User: The target is an SCP domain-containing protein from Schistosoma japonicum: MSKLQWSYQLAKLAENWTIHCIPKTSGLKFRNSSKWTYVGQNVAVVSKIRDAPAVWFNQHRNYNYTKNVCAAQKICADYKQLAYASTTHIGCAYKFCEKLNGTGKILVVCNYGPGYVI

The starting nanobody, numbered sequentially, is: QVQLQESGGGLVQAGGSLRLSCAVSGSFSSIVELDWYRQAPGKQRELVASLIIFFPPRYADSVKGRFTITRDNAKNTVYLQMNSLKPEDTAVYYCHAYKAAFSDDDEAADYWGQGTQVTVSS

A model of the two together, with the target as the first chain:
């Protein structure tokens, strides 16, 4: 994994998204930055913060490397963001969200600069 | 699979410094959390410092500003720099690692070192 630099700007943008307790990626308006033309984002709902990387990385199981395509009706975007070699900066936040359904109640959001572009 | 070996403990005067090292063998790239815990006699084990991948270090309030956790990926080692030591810091210090499961054939697991004694005399 490349050496990513911590960005307080990206972390603050991530924190501002976590306060809504919405378990999906934000719209692009919520992660604007003057430093990067595109800010990527990974979102996970977990029981422990440390579980978020695996949630995102394990999407690799859905990805066909030879054809460079994601399996039908599956998600690969979080994995592709983790694998994007051009990303230089990261900033993350988390929030305990009592009203979230599922196996965990911690919303983890990471923003990436530059983000992966499909 | 993962083995942890602490070193650098010992006896030190109050106000002194020590650096603990934890050498990690095995699947270092799969380690998503690295921590230092300590346990004083008759007390519960407590988290001292934590590194979770993608996040800045976190510290117990009792050590903030005095202790620093760092990770050296080139040496597969995690460090705890302990400055301005106090007798209350006397404990066995344990390295802890959490390995994530990144394939179907793998399992997430916690790993602990055997501990290193730190004794701070007044």
């Amino acid at each position: 994994m490349s050496k990513l630099q911590w960005s307080y700007q990206l972390a603050k943008l991530a924190e501002n998204w976590t306060i809504h307790c919405i378990p999906k990626t934000s719209g692009l308006k919520f992660r604007n930055s003057s430093k990067w033309t595109y800010v990527g984002q990974n979102v996970a709902v977990v029981s422990k913060i440390r579980d978020a990387p695996a949630v995102w990385f394990n999407q690799h199981r859905n990805y066909n490397y030879t054809k460079n395509v994601c399996a039908a009706q599956k998600i690969c975007a979080d994995y592709k963001q983790l694998a994007y070699a051009s990303t230089t900066h990261i900033g993350c936040a988390y929030k305990f969200c009592e009203k979230l359904n599922g196996t965990g109640k911690i919303l983890v959001v990471c923003n990436y600069g530059p983000g992966y572009v499909i | 699979q993962v083995q942890l070996q602490e070193s650098g403990g010992g006896l030190v005067q109050a106000g002194g410094s020590l650096r603990l090292s934890c050498a990690v063998s095995g699947s270092f790239s799969s380690i998503v959390e690295l921590d230092w815990y300590r346990q004083a006699p008759g007390k519960q084990r407590e988290l001292v410092a934590s590194l979770i991948i993608f996040f800045p270090p976190r510290y117990a309030d009792s050590v903030k500003g005095r202790f620093t956790i760092t990770r050296d990926n080139a040496k597969n080692t995690v460090y705890l720099q302990m400055n301005s030591l106090k007798p209350e810091d006397t404990a066995v210090y344990y390295c802890h690692a959490y390995k994530a499961a990144f394939s179907d054939d793998d399992e997430a697991a916690d790993y602990w070192g055997q501990g290193t004694q730190v004794t701070v005399s007044s």

Expert: All structures here are computed, and every verdict on binding comes from a prediction about the interface, not a measurement.

User: Does H96Q/F102A weaken or strengthen binding to the target?

Expert: It sharply weakens predicted binding, leaving no reliable pose. In CDR3, H96 only grazes target R50, while F102 packs against target A54 and F57. Losing that ring may be the greater cost, but neither mutation is isolated.

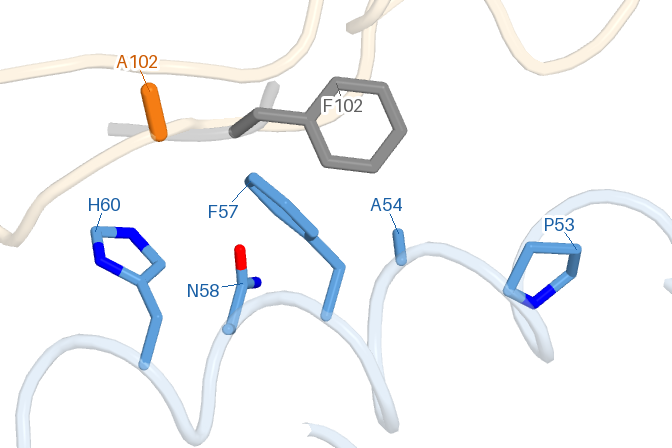
F102A near target A54, F57 and H60, with the old side chain gray, the new one orange and target residues blue. Each close-up shows one of several predicted models, with close polar atoms joined by dashes; the description keeps to bonds found in a majority of the models.

User: Should I53F be considered a downgrade from the baseline?

Expert: No, a predicted upgrade, and it becomes the baseline. This CDR2 residue keeps its contact with target P53 and adds I90 and C110. The larger ring probably covers more nonpolar surface, although binder F54 loses target P53 and L82.

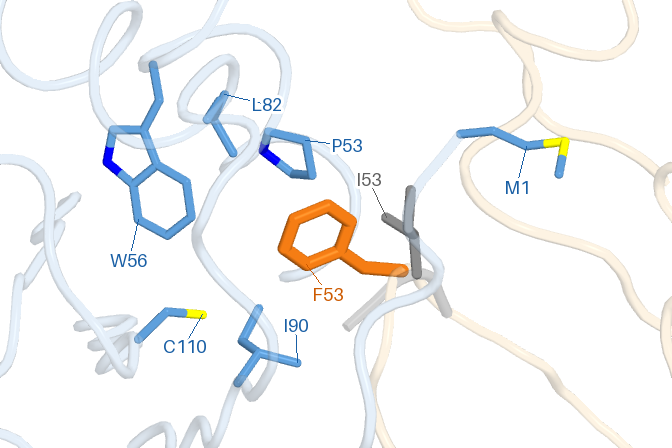
I53F with target P53, I90 and C110.

User: With F54L/F55Y, would you call the result a stronger or weaker binder?

Expert: Weaker, by prediction. In CDR2, L54 trades target L4 for P53, W56 and L82. Y55 hydrogen-bonds to the target's I49 backbone but gives up W6, A93 and Y94. Binder V32 also loses its packing, so the new contacts apparently fail to cover the losses.

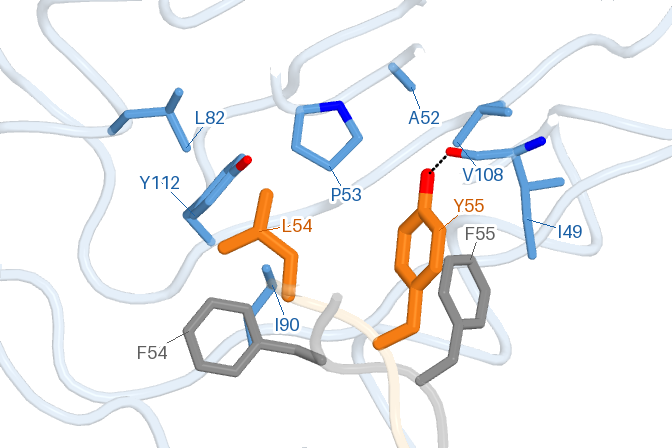
F54L/F55Y with target I49, P53, L82 and I90.

User: Does I52W/F54A/D104N weaken or strengthen binding?

Expert: It weakens it severely in the model, with no trustworthy pose. Tryptophan adds bulk where I52 meets target R50, alanine removes the ring lying against target L4 and I90, and asparagine lacks the charge for D104's salt bridge to target R61. Their effects cannot be separated.

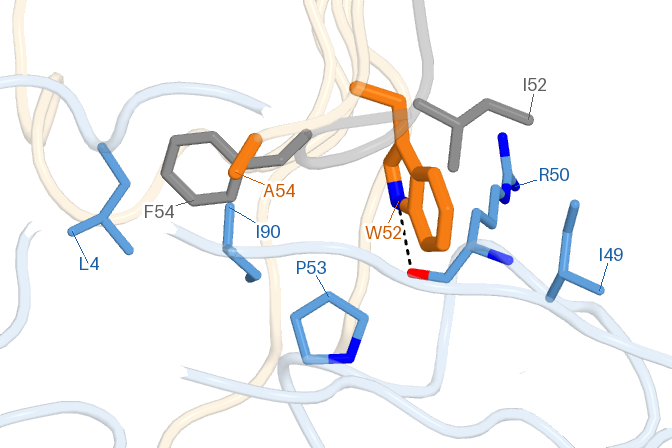
I52W/F54A with target L4, R50 and I90.

User: Is V32F a downgrade?

Expert: Yes, a predicted downgrade. In CDR1, valine rests on target R50 and P53, whereas phenylalanine leaves R50 for M1. Binder F102 also loses target P53, suggesting that the ring fits awkwardly in this baseline.

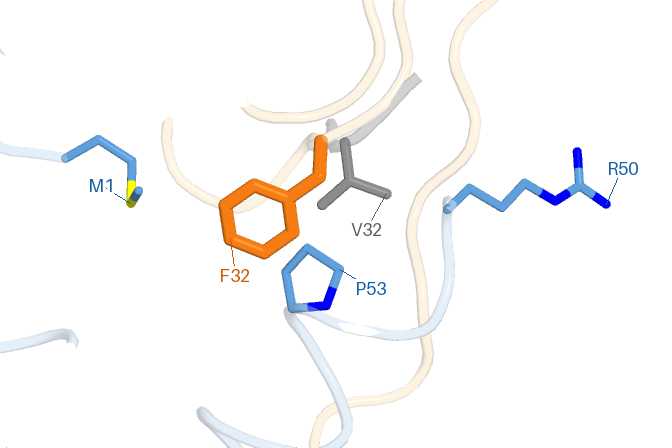
V32F with target M1, R50 and P53.

User: Would E33W give a stronger or weaker binder?

Expert: A much weaker one is predicted, with no convincing pose. E33 in CDR1 packs against target R50 and forms a salt bridge with it. A bulky, neutral tryptophan cannot replace that charge pairing, which likely explains the collapse.

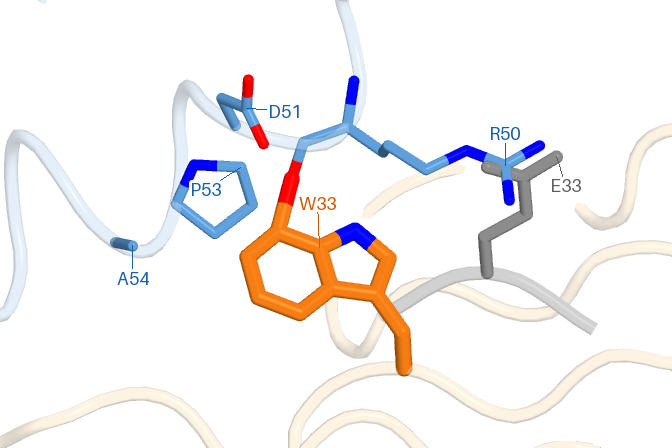
E33W with target R50 and D51.

User: Does F102L weaken or strengthen binding?

Expert: Neither; predicted binding holds steady, and the baseline stays. Leucine keeps target A54 and F57 while losing P53 and a backbone hydrogen bond to H60. A sizeable nonpolar side chain seems sufficient here.

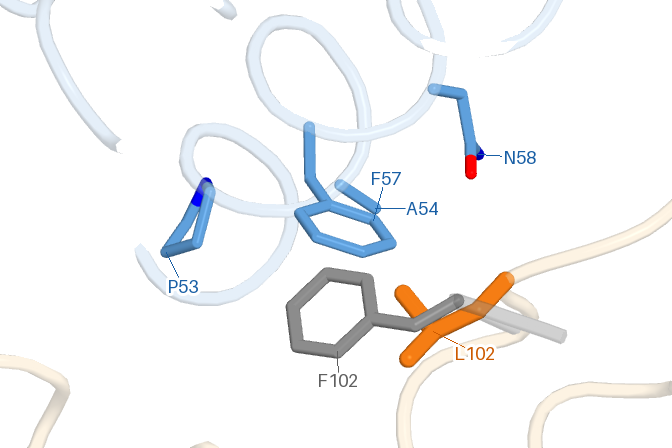
F102L with target P53, A54 and F57.

User: Should P56F/A101Y/F102I count as a downgrade?

Expert: Yes, a large predicted one, without a dependable pose. In the baseline, P56 touches target W6, A101's backbone bonds to target N58, and F102 covers target P53, A54 and F57. Added bulk or the loss of proline's rigidity could disturb the loops, but no single cause is established.

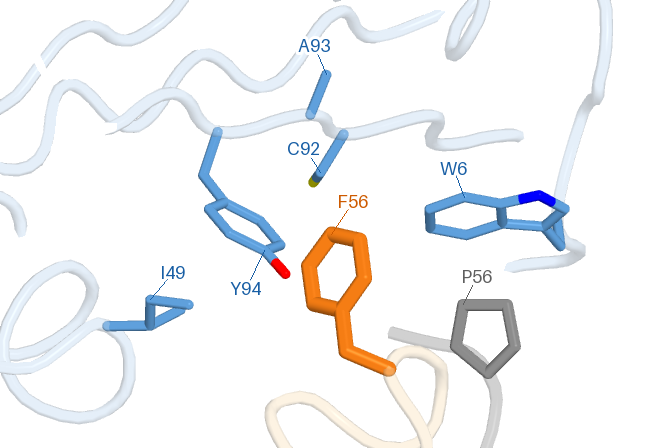
P56F with target W6, I49 and Y94.

User: Would you call Y98D stronger or weaker?

Expert: Far weaker, as modelled, with no credible pose. Y98 in CDR3 lies against target R50 and hydrogen-bonds to target D51. Aspartate cannot reach as far, and might be repelled by D51.

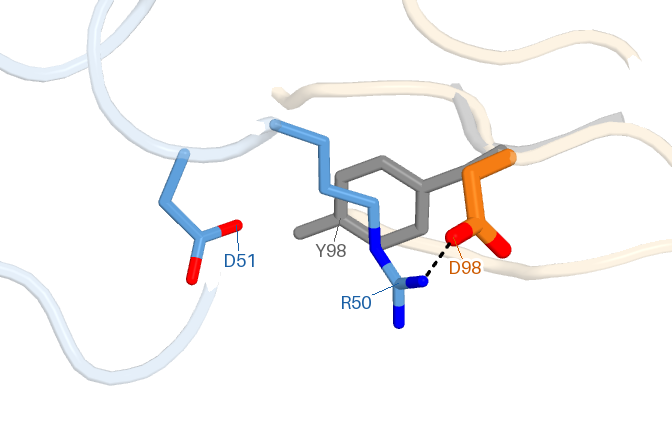
Y98D with target R50 and D51.

User: Does Y98N weaken or strengthen binding?

Expert: It also greatly weakens predicted binding and yields no reliable pose. Asparagine is neutral, so charge alone cannot explain both results. Short polar side chains may simply sit badly beside target R50 and D51.

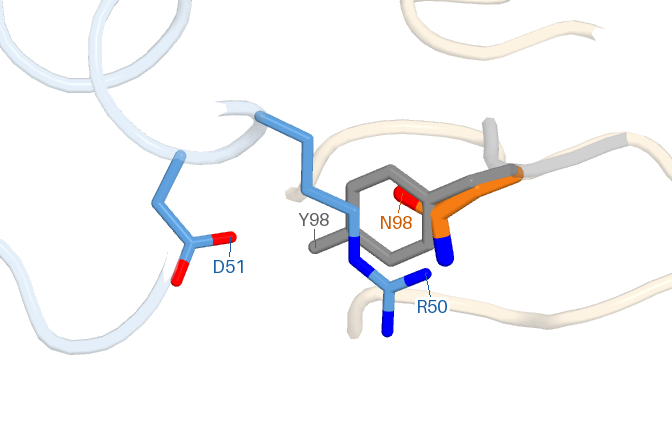
Y98N with target R50 and D51.

User: Is E33D/F54T a downgrade from the baseline?

Expert: Yes, a steep predicted downgrade, again with an uncertain pose. Aspartate keeps the charge but shortens the reach toward target R50, while threonine removes the ring against target L4 and I90. Either could be responsible.

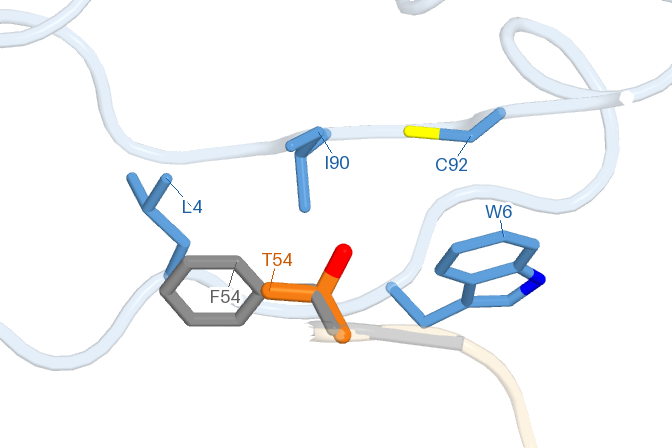
F54T with target L4, W6 and I90.

User: Would R58K/Y98G make a stronger or weaker binder?

Expert: Stronger, by prediction, and both mutations carry forward. K58 in CDR2 only brushes target Y94, as arginine does. G98 gives up tyrosine's packing and hydrogen bond, but binder F53 gains target R50 and binder D110 gains a salt bridge to target K48. Glycine may allow a rearrangement that aspartate and asparagine do not, though its effect cannot be separated from R58K.

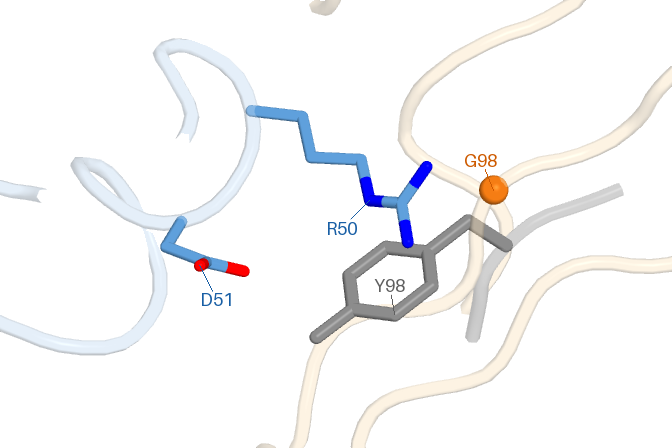
Y98G with target R50 and D51.

User: Does F53I/D104S weaken or strengthen binding?

Expert: Neither; the prediction is about level, so the baseline stands. I53 keeps only target P53, dropping I49, R50 and C110, and S104 loses the salt bridge to target R61. Binder F54 picks up target P53 and W56, perhaps compensating.

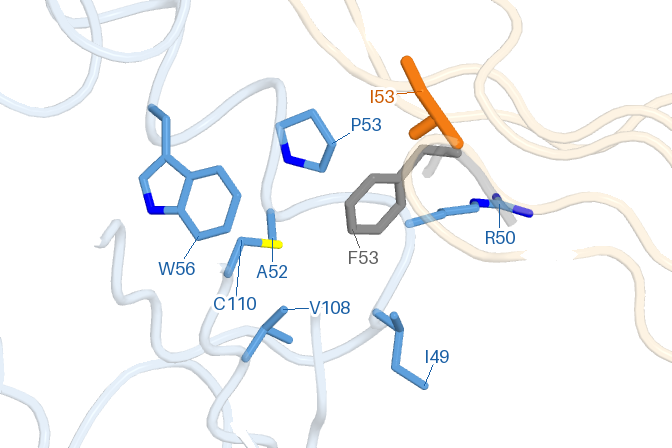
F53I with target I49, R50, P53 and C110.

User: Should V32F/F53I/D104S be considered a downgrade?

Expert: No, a predicted upgrade, and all three enter the baseline. F32 covers target R50, P53 and A54, where valine now reaches only R50. I53 again keeps just target P53, and S104 has no lasting contact. Only V32F distinguishes this from the previous step, so it earns the credit here despite hurting earlier. The smaller residue at binder 53 may make room for it, though binder positions 58, 98 and 104 also differ from that earlier attempt.

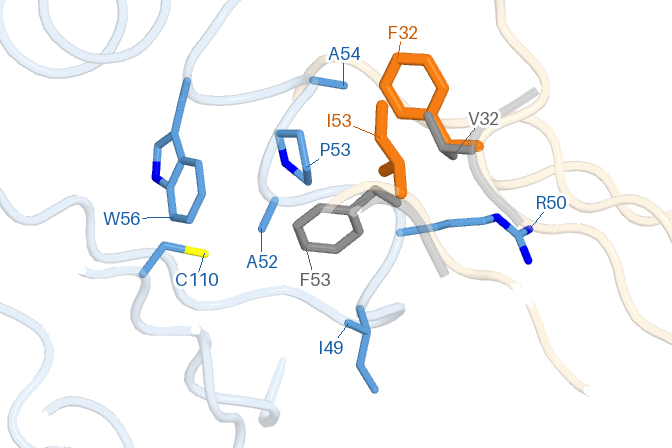
V32F/F53I with target R50, P53 and A54.

User: With S104I, is the binder stronger or weaker?

Expert: Neither; predicted binding is comparable, and serine stays. Neither residue makes steady contact with the target, so the added nonpolar surface seems to go unused.

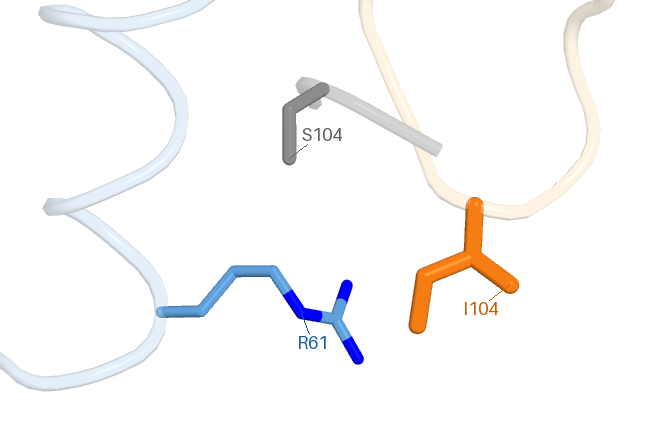
S104I near target R61, with the old binder laid onto the new pose.

User: Does D106E weaken or strengthen binding?

Expert: It strengthens predicted binding and is kept. This CDR3 position has no persistent target contact with either acid, so the contacts do not explain the gain.

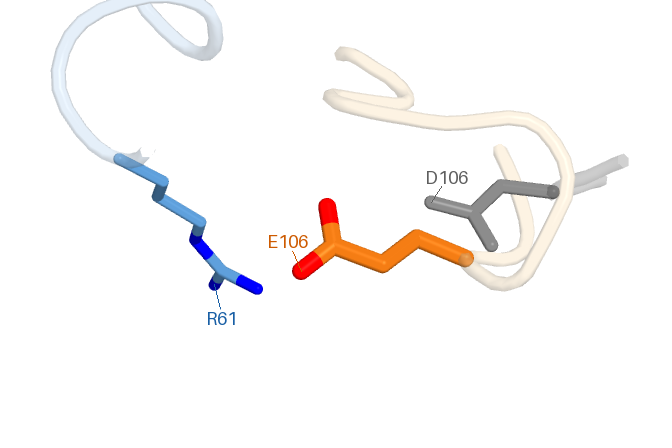
D106E with target R61.

User: Which design is best overall?

Expert: The one carrying V32F/R58K/Y98G/D104S/D106E, with binder 53 back at isoleucine. It has a confidently modelled interface and is predicted to bind far better than the start: QVQLQESGGGLVQAGGSLRLSCAVSGSFSSIFELDWYRQAPGKQRELVASLIIFFPPKYADSVKGRFTITRDNAKNTVYLQMNSLKPEDTAVYYCHAGKAAFSSDEEAADYWGQGTQVTVSS

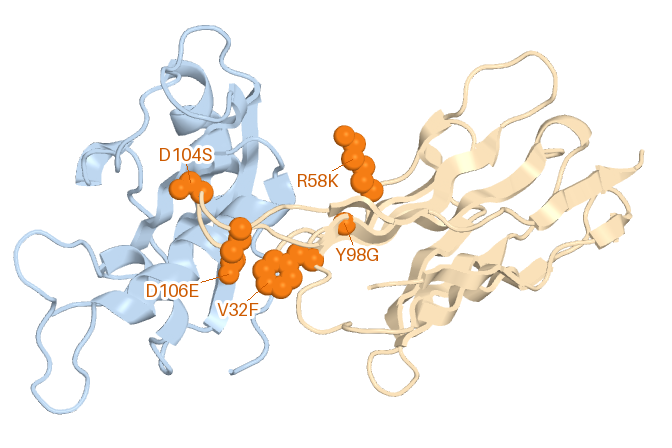
The final complex, with the target pale blue, the binder pale orange and side chains that differ from the start as orange spheres.

User: What does this target want from a binder?

Expert: The predictions favor surrounding target R50 with complementary groups: salt bridges from binder E33 and D110, packing from F32 and I52, and backbone hydrogen bonds from K99 and A109.

They also favor a nonpolar CDR2, with F54 against target P53, W56, L82 and I90, F55 against target I49, C92, A93 and Y94, and P56 against target W6. Binder 102 suits phenylalanine or leucine over target A54 and F57. Binder 32 and 53 both touch target P53, and a ring at one fares better than rings at both in the designs compared. Glycine at binder 98 is favored together with K58, which finally hydrogen-bonds to target Y94, while the salt bridge from binder 104 appears dispensable.

The predictions argue against tryptophan at binder 33 and against aspartate or asparagine at 98. Small residues at binder 54 or 102 also look risky, although they appear only alongside other mutations.